User: How can a small protein grip a surface that combines greasy side chains, positive charges and an exposed strand edge?

Model: It has to cover the nonpolar patches while giving the charges and backbone groups suitable partners. Here the target is an Lrp/AsnC family transcriptional regulator from Pseudomonadota, and the binder is a 92-residue miniprotein. All structures and binding outcomes here come from computation, not experiment.

User: The target sequence is: MDRKILQCLQHNARLSNADLAREVGLSPSACSRRVRDLEETGVIQRYAMLVDPVAAGMPVSVFINVALDKQVEQDLEAFETAIRALPEVMECYLMTGDSDYLLRVVASDVSAFKQFLMDQLTRIPGVANIRSSFALNQVKYLTALPLPE

The starting binder is: RRRRDLVAFAEQIWRKNKKKGKQKFALDAFLESDDEEAKKIKKFLFELLDMAKDILDEYKDDEDVDVDIDEFFFDENGRFEFNLSLTRRRRR

Backbone model:
Amino acid sequence: MDRKILQCLQHNARLSNADLAREVGLSPSACSRRVRDLEETGVIQRYAMLVDPVAAGMPVSVFINVALDKQVEQDLEAFETAIRALPEVMECYLMTGDSDYLLRVVASDVSAFKQFLMDQLTRIPGVANIRSSFALNQVKYLTALPLPE
Amino acid sequence: RRRRDLVAFAEQIWRKNKKKGKQKFALDAFLESDDEEAKKIKKFLFELLDMAKDILDEYKDDEDVDVDIDEFFFDENGRFEFNLSLTRRRRR
């Protein structure tokens, strides 16, 4: 039931309540209550549209492995706080393995990425190693989760 | 010209890694392609080399930072790999 609501909204968040209710087999009032509950509990996190990064002038996408010099609690929080303030950083994950973090960074061009790297990322305290790999092509980027039964 | 300077820089990277002969041949073949997709990839490649050269020049006298181009090579399909690393050394 709520799985079907999420499936529909993940593929078209602009569905009207009436259309959504019809698609999932609920009355409009029951559908509206369920969607509201999903929003209030945070199962529906937010609504967003996707923009073509090339058309928007942000075609450079870079994956960056970052290793910190010390892995004490204070160093991790300081790094993460700094990353949250950087709009160029689209994603940041604390990783298992040899690197501490994996970032995805977008930029308008390679020169803008160089500026970000030199002026922002390398300046964050505790950063010991940065390894940048440039994405040549985005083959797949899916936002709709394959929901379990 | 700037392109010739960047090709010389690429050869320097490959000489350090003992890959110069094979990679120089692959680069020359890649540069001779005229199709539109290859032109876009060529432009991106030279932008990356230019960036890498600028970063290396910026840190050439900094004993605390090591800049390295870890993986720069062309595969059998004419695609390339490019990875840039910066490592900050401890003073103590």

How do they meet?

Model: The binder's third helix lies across target Val110, Lys114, Met118 and Phe134, while its second strand pairs with target residues 128 to 132. Below, all changes are in the binder, and residues numbered above 100 are the target's.

User: Binder Asn83 touches Arg131 and hydrogen-bonds to Ser133. What does Asn83→Val do?

Model: Predicted affinity is higher, making this the current lead. Valine gives up the hydrogen bond but still meets Arg131, as binder Ser85 now does too. A compact, β-branched residue probably suits this strand.

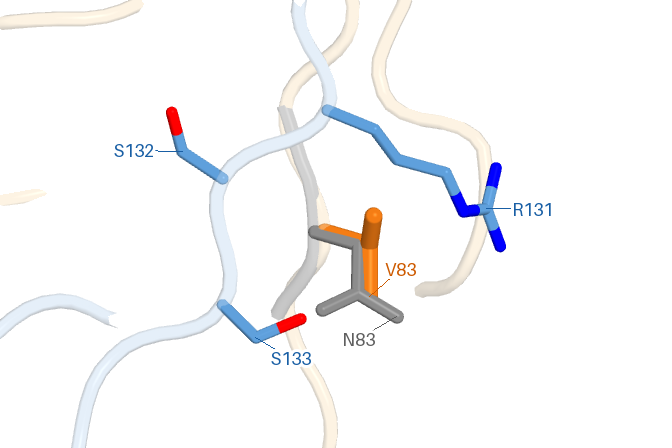
Asn83→Val beside Arg131, Ser132 and Ser133, with the old side chain gray, the new one orange and target residues blue. Only one of the repeated predictions is pictured each time, with dashes for its possible hydrogen bonds; the discussion ignores those that don't recur across predictions.

User: Next is Asn17→His + Leu48→Ile + Glu63→Pro. Only Leu48 has steady contacts, with Val110 and Phe134.

Model: The mutant outperforms in silico, and all three changes carry forward. Ile48 touches the same pair and the other two remain off the interface, so the contacts don't explain the gain.

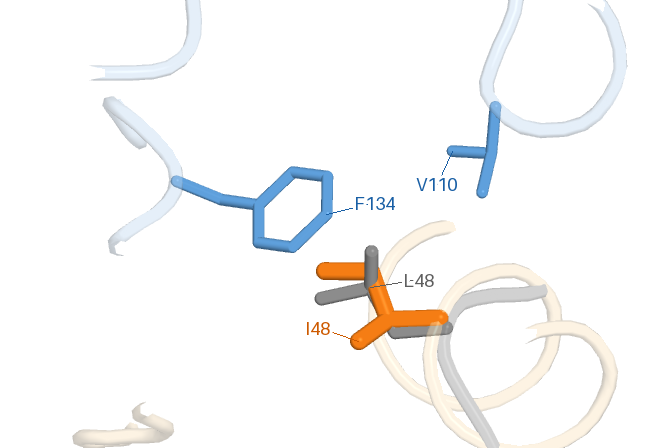
Leu48→Ile with target Val110 and Phe134.

User: What about Asp54→Pro + Ser85→Leu + Leu86→Val? Asp54 forms a salt bridge with Lys114, Ser85 touches Arg131, and Leu86's backbone bonds to Asn129 and Ile130.

Model: It is a large predicted loss, with no reliable binding arrangement. Proline removes the charge and could disrupt the helix, though the strand changes may share the blame.

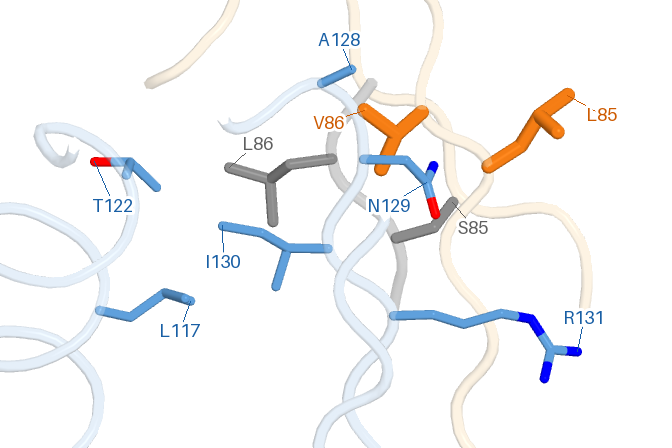
Leu86→Val and Ser85→Leu laid onto the earlier pose, near target Thr122 and Ala128 through Arg131.

User: Glu47 rests against Val110. How does Glu47→Met fare?

Model: Predicted affinity is much lower. Methionine still touches Val110, so the contacts leave this unexplained. The position may favor a charged, water-exposed tip.

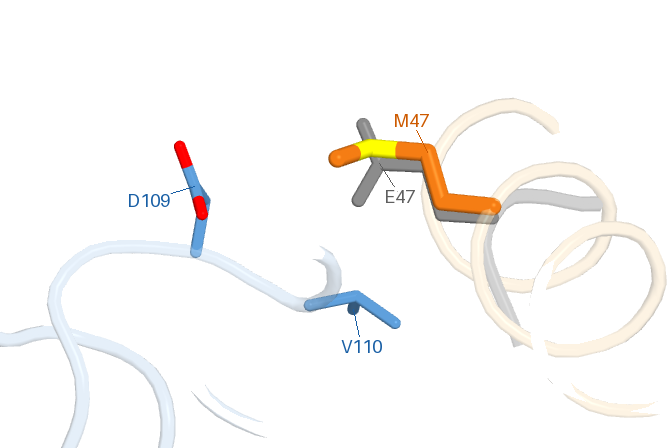
Glu47→Met near target Asp109 and Val110.

User: Consider Ile48→Val + Leu84→Asn + Thr87→Trp. Ile48 contacts Val110 and Phe134, Leu84 pairs backbones with Ser132, and Thr87 hydrogen-bonds to Asn129.

Model: This underperforms badly in silico. Val48 loses Val110, Asn84 moves to Arg131 and Ser133, and Trp87 meets Thr122 and Ile130. The strand pairing slips by one residue, with binder Ser85 now bonding to Ser132. That slip may be the cost, but no change is isolated.

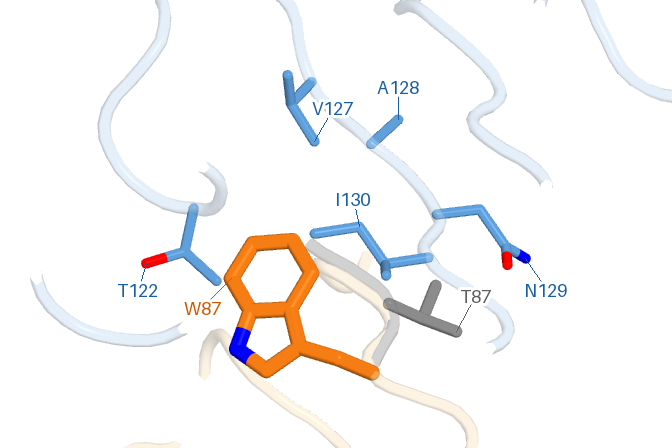
Thr87→Trp near target Thr122, Asn129 and Ile130, with the old binder laid onto the new pose.

User: Phe44 sits against Val110, Phe134 and Leu136. What happens with Phe44→Tyr?

Model: A large predicted loss follows, although the ring keeps all three neighbors. The added hydroxyl is probably awkward in such a nonpolar spot.

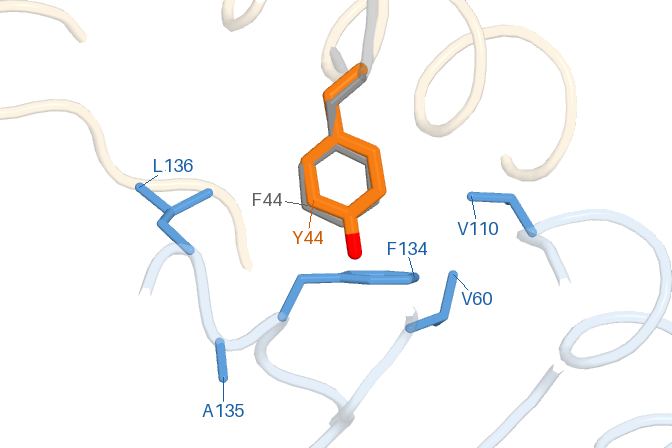
Phe44→Tyr among target Val60, Val110, Phe134 and Leu136.

User: And Leu84→Phe, where leucine's backbone pairs with Ser132?

Model: Predicted affinity is lower. The pairing survives and the ring packs against Leu117 and Ser132, but its bulk may fit poorly there.

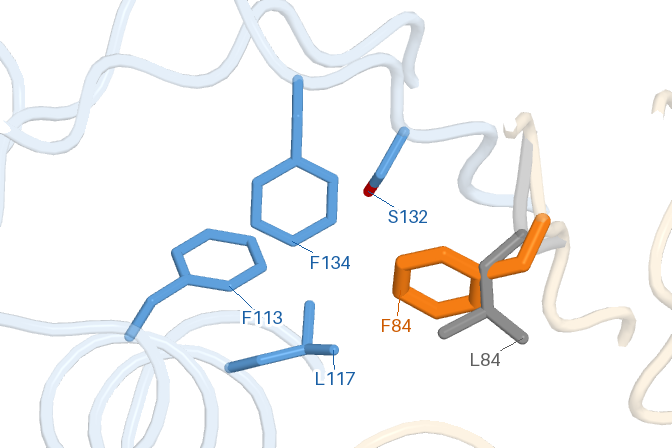
Leu84→Phe with target Phe113, Leu117, Ser132 and Phe134.

User: Phe80 leans on Leu136. How about Phe80→Leu?

Model: That mutant underperforms in silico. Leucine only grazes Leu136, suggesting that the ring's reach is useful.

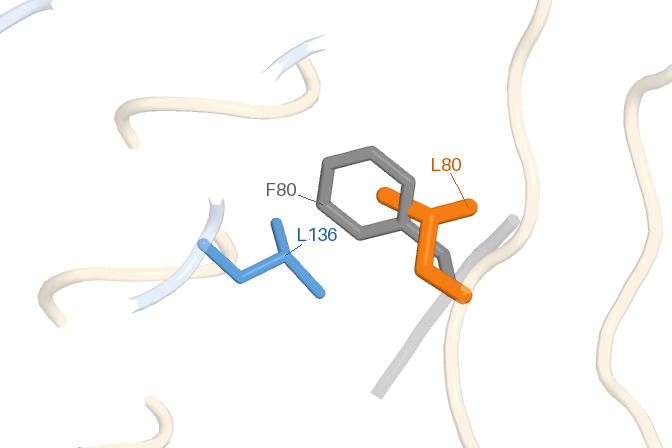
Phe80→Leu beside target Leu136.

User: Now take Val83→Gln + Ser85→Trp + Arg88→Trp. The first two positions touch Arg131, while Arg88 contacts Ala128 and pairs with its backbone.

Model: Predicted affinity is far lower. Gln83 has no lasting contact, Trp85 covers Arg131 through Ser133, and Trp88 meets Thr122 and Ile130. The strand slides by two residues and the binder shifts, losing its salt bridge to Lys114 and contacts with Phe113 and Leu136. The new packing apparently cannot compensate.

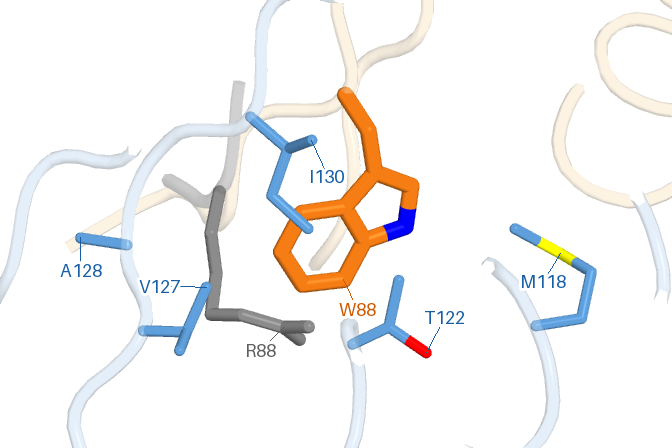
Arg88→Trp near target Thr122, Ala128 and Ile130, with the old binder laid onto the new pose.

User: Val83 lies against Arg131. What comes of Val83→Phe?

Model: The predicted loss is large. The ring touches Arg131 and Ser133, but binder Ser85 loses Arg131. Phenylalanine may crowd a place that valine fits.

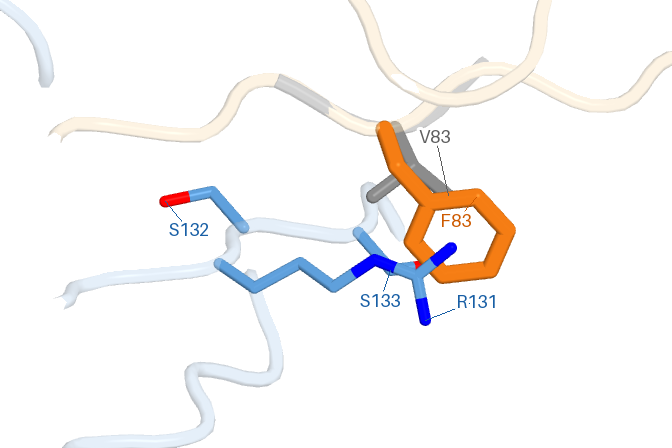
Val83→Phe beside target Arg131, Ser132 and Ser133.

User: What of Phe44→Tyr + Glu47→Arg + Met51→Phe? All three original residues touch Val110. Phe44 also meets Phe134 and Leu136, and Met51 meets Phe113, Lys114 and Phe134.

Model: The mutant underperforms by a wide margin in silico. Arg47 keeps Val110 and Phe51 adds Leu117, but Tyr44 leaves its nonpolar neighbors and binder Tyr59 loses Met118. Phe44→Tyr is costly alone, so the other two are hard to judge.

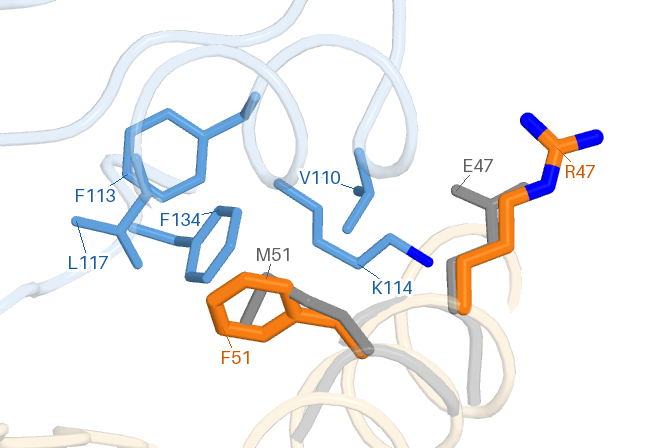
Met51→Phe and Glu47→Arg with target Val110, Phe113, Lys114, Leu117 and Phe134.

User: Ser85 touches Arg131. What does Ser85→Glu give?

Model: It gives a predicted loss, despite a new salt bridge to Arg131 and a hydrogen bond to Asn129. Binder Asp70 and Glu71 already pair with that arginine in the starting design, so a third acid may bring more repulsion than benefit.

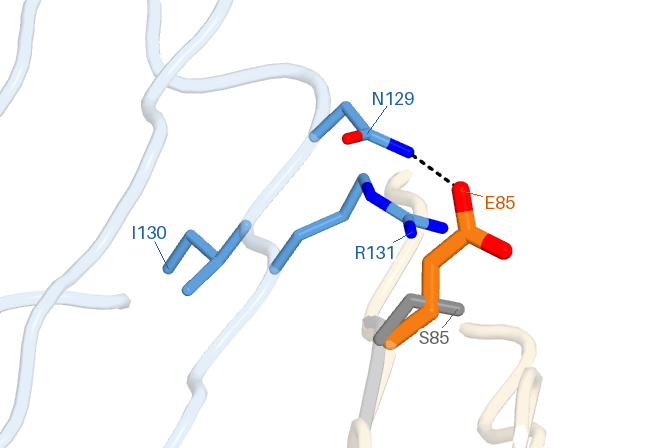
Ser85→Glu near target Asn129, Ile130 and Arg131.

User: Next is Tyr59→Trp + Asp70→Ile + Phe80→Trp. The original residues contact Met118, Arg131 and Leu136, respectively.

Model: Predicted affinity ends up much lower. Each keeps its neighbor, but Ile70 cannot form aspartate's salt bridge. Binder Val83 and Ser85 also lose Arg131, with Ser85 bonding to Asn129 instead. Disturbing the arginine's partners is a plausible cause, though either tryptophan could contribute.

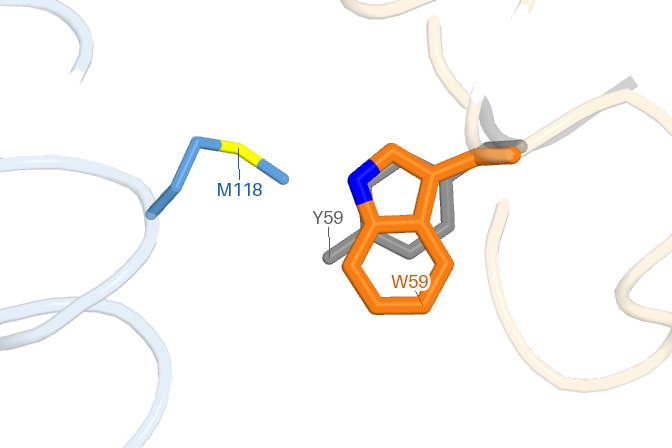
Tyr59→Trp beside target Met118.

User: How does Lys24→Pro + Ile41→Tyr + Asn77→Lys do? None of those positions touches the target steadily.

Model: It brings a predicted gain and becomes the current lead. Tyr41 reaches Leu136, while the two loop residues stay off the interface. Extra cover for that leucine may help, but so might the loop changes.

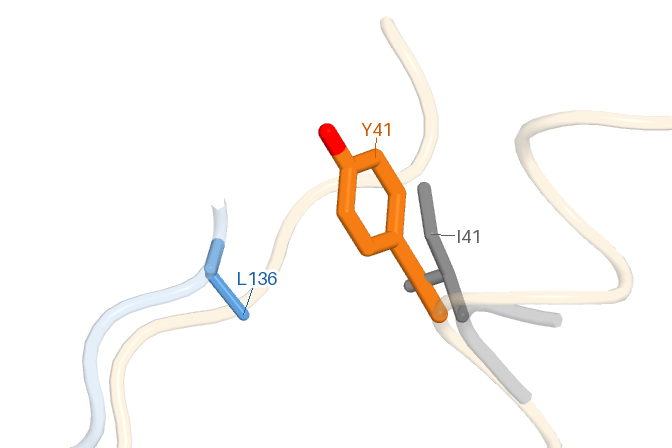
Ile41→Tyr beside target Leu136.

User: And Phe30→Leu + Phe44→Tyr + Leu84→Phe? Phe30 has no steady target contact, Phe44 touches Val110, Phe134 and Leu136, and Leu84 pairs with Ser132.

Model: It underperforms the current lead in silico. Leu30 stays off the interface, Tyr44 loses Phe134, and Phe84 packs against Leu117, Ser132 and Phe134. Both aromatic changes are predicted losses individually, which likely explains this one.

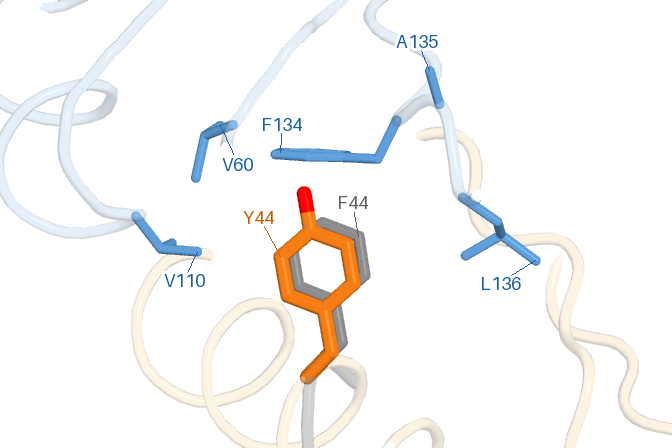
Phe44→Tyr with target Val60, Val110, Phe134 and Leu136.

User: Which design is best overall?

Model: It is the one carrying Asn17→His + Lys24→Pro + Ile41→Tyr + Leu48→Ile + Glu63→Pro + Asn77→Lys + Asn83→Val. Its predicted affinity is far higher than the starting binder's, and its interface is modelled with confidence.

Its sequence is: RRRRDLVAFAEQIWRKHKKKGKQPFALDAFLESDDEEAKKYKKFLFEILDMAKDILDEYKDDPDVDVDIDEFFFDEKGRFEFVLSLTRRRRR

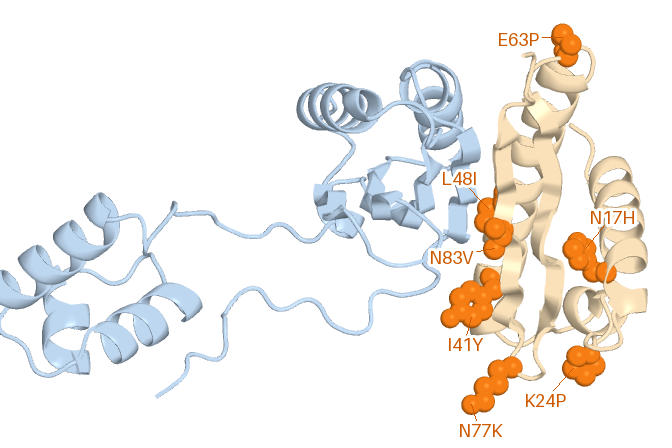
The final complex, with the target pale blue, the binder pale orange and side chains that differ from the start as orange spheres.

User: So what does this target want from a binder?

Model: The predictions favor nonpolar cover over target Val110, Phe134 and Leu136, supplied by binder Phe44, Ile48, Met51, Phe80 and Phe82, with Tyr41 also reaching Leu136. Binder Ile55 and Tyr59 cover Met118, and glutamate is preferred to methionine at 47. Acids answer the target's charges: Asp54 for Lys114, and Asp70 and Glu71 for Arg131. The binder strand pairs its backbone through Leu84, Leu86 and Arg88, with compact valine at 83 and serine at 85.

The predictions disfavor a hydroxyl on the ring at 44, leucine at 80, phenylalanine at 83 or 84, an extra acid at 85, and combinations that shift the strand pairing. Added contacts alone are a poor guide to predicted affinity at this site.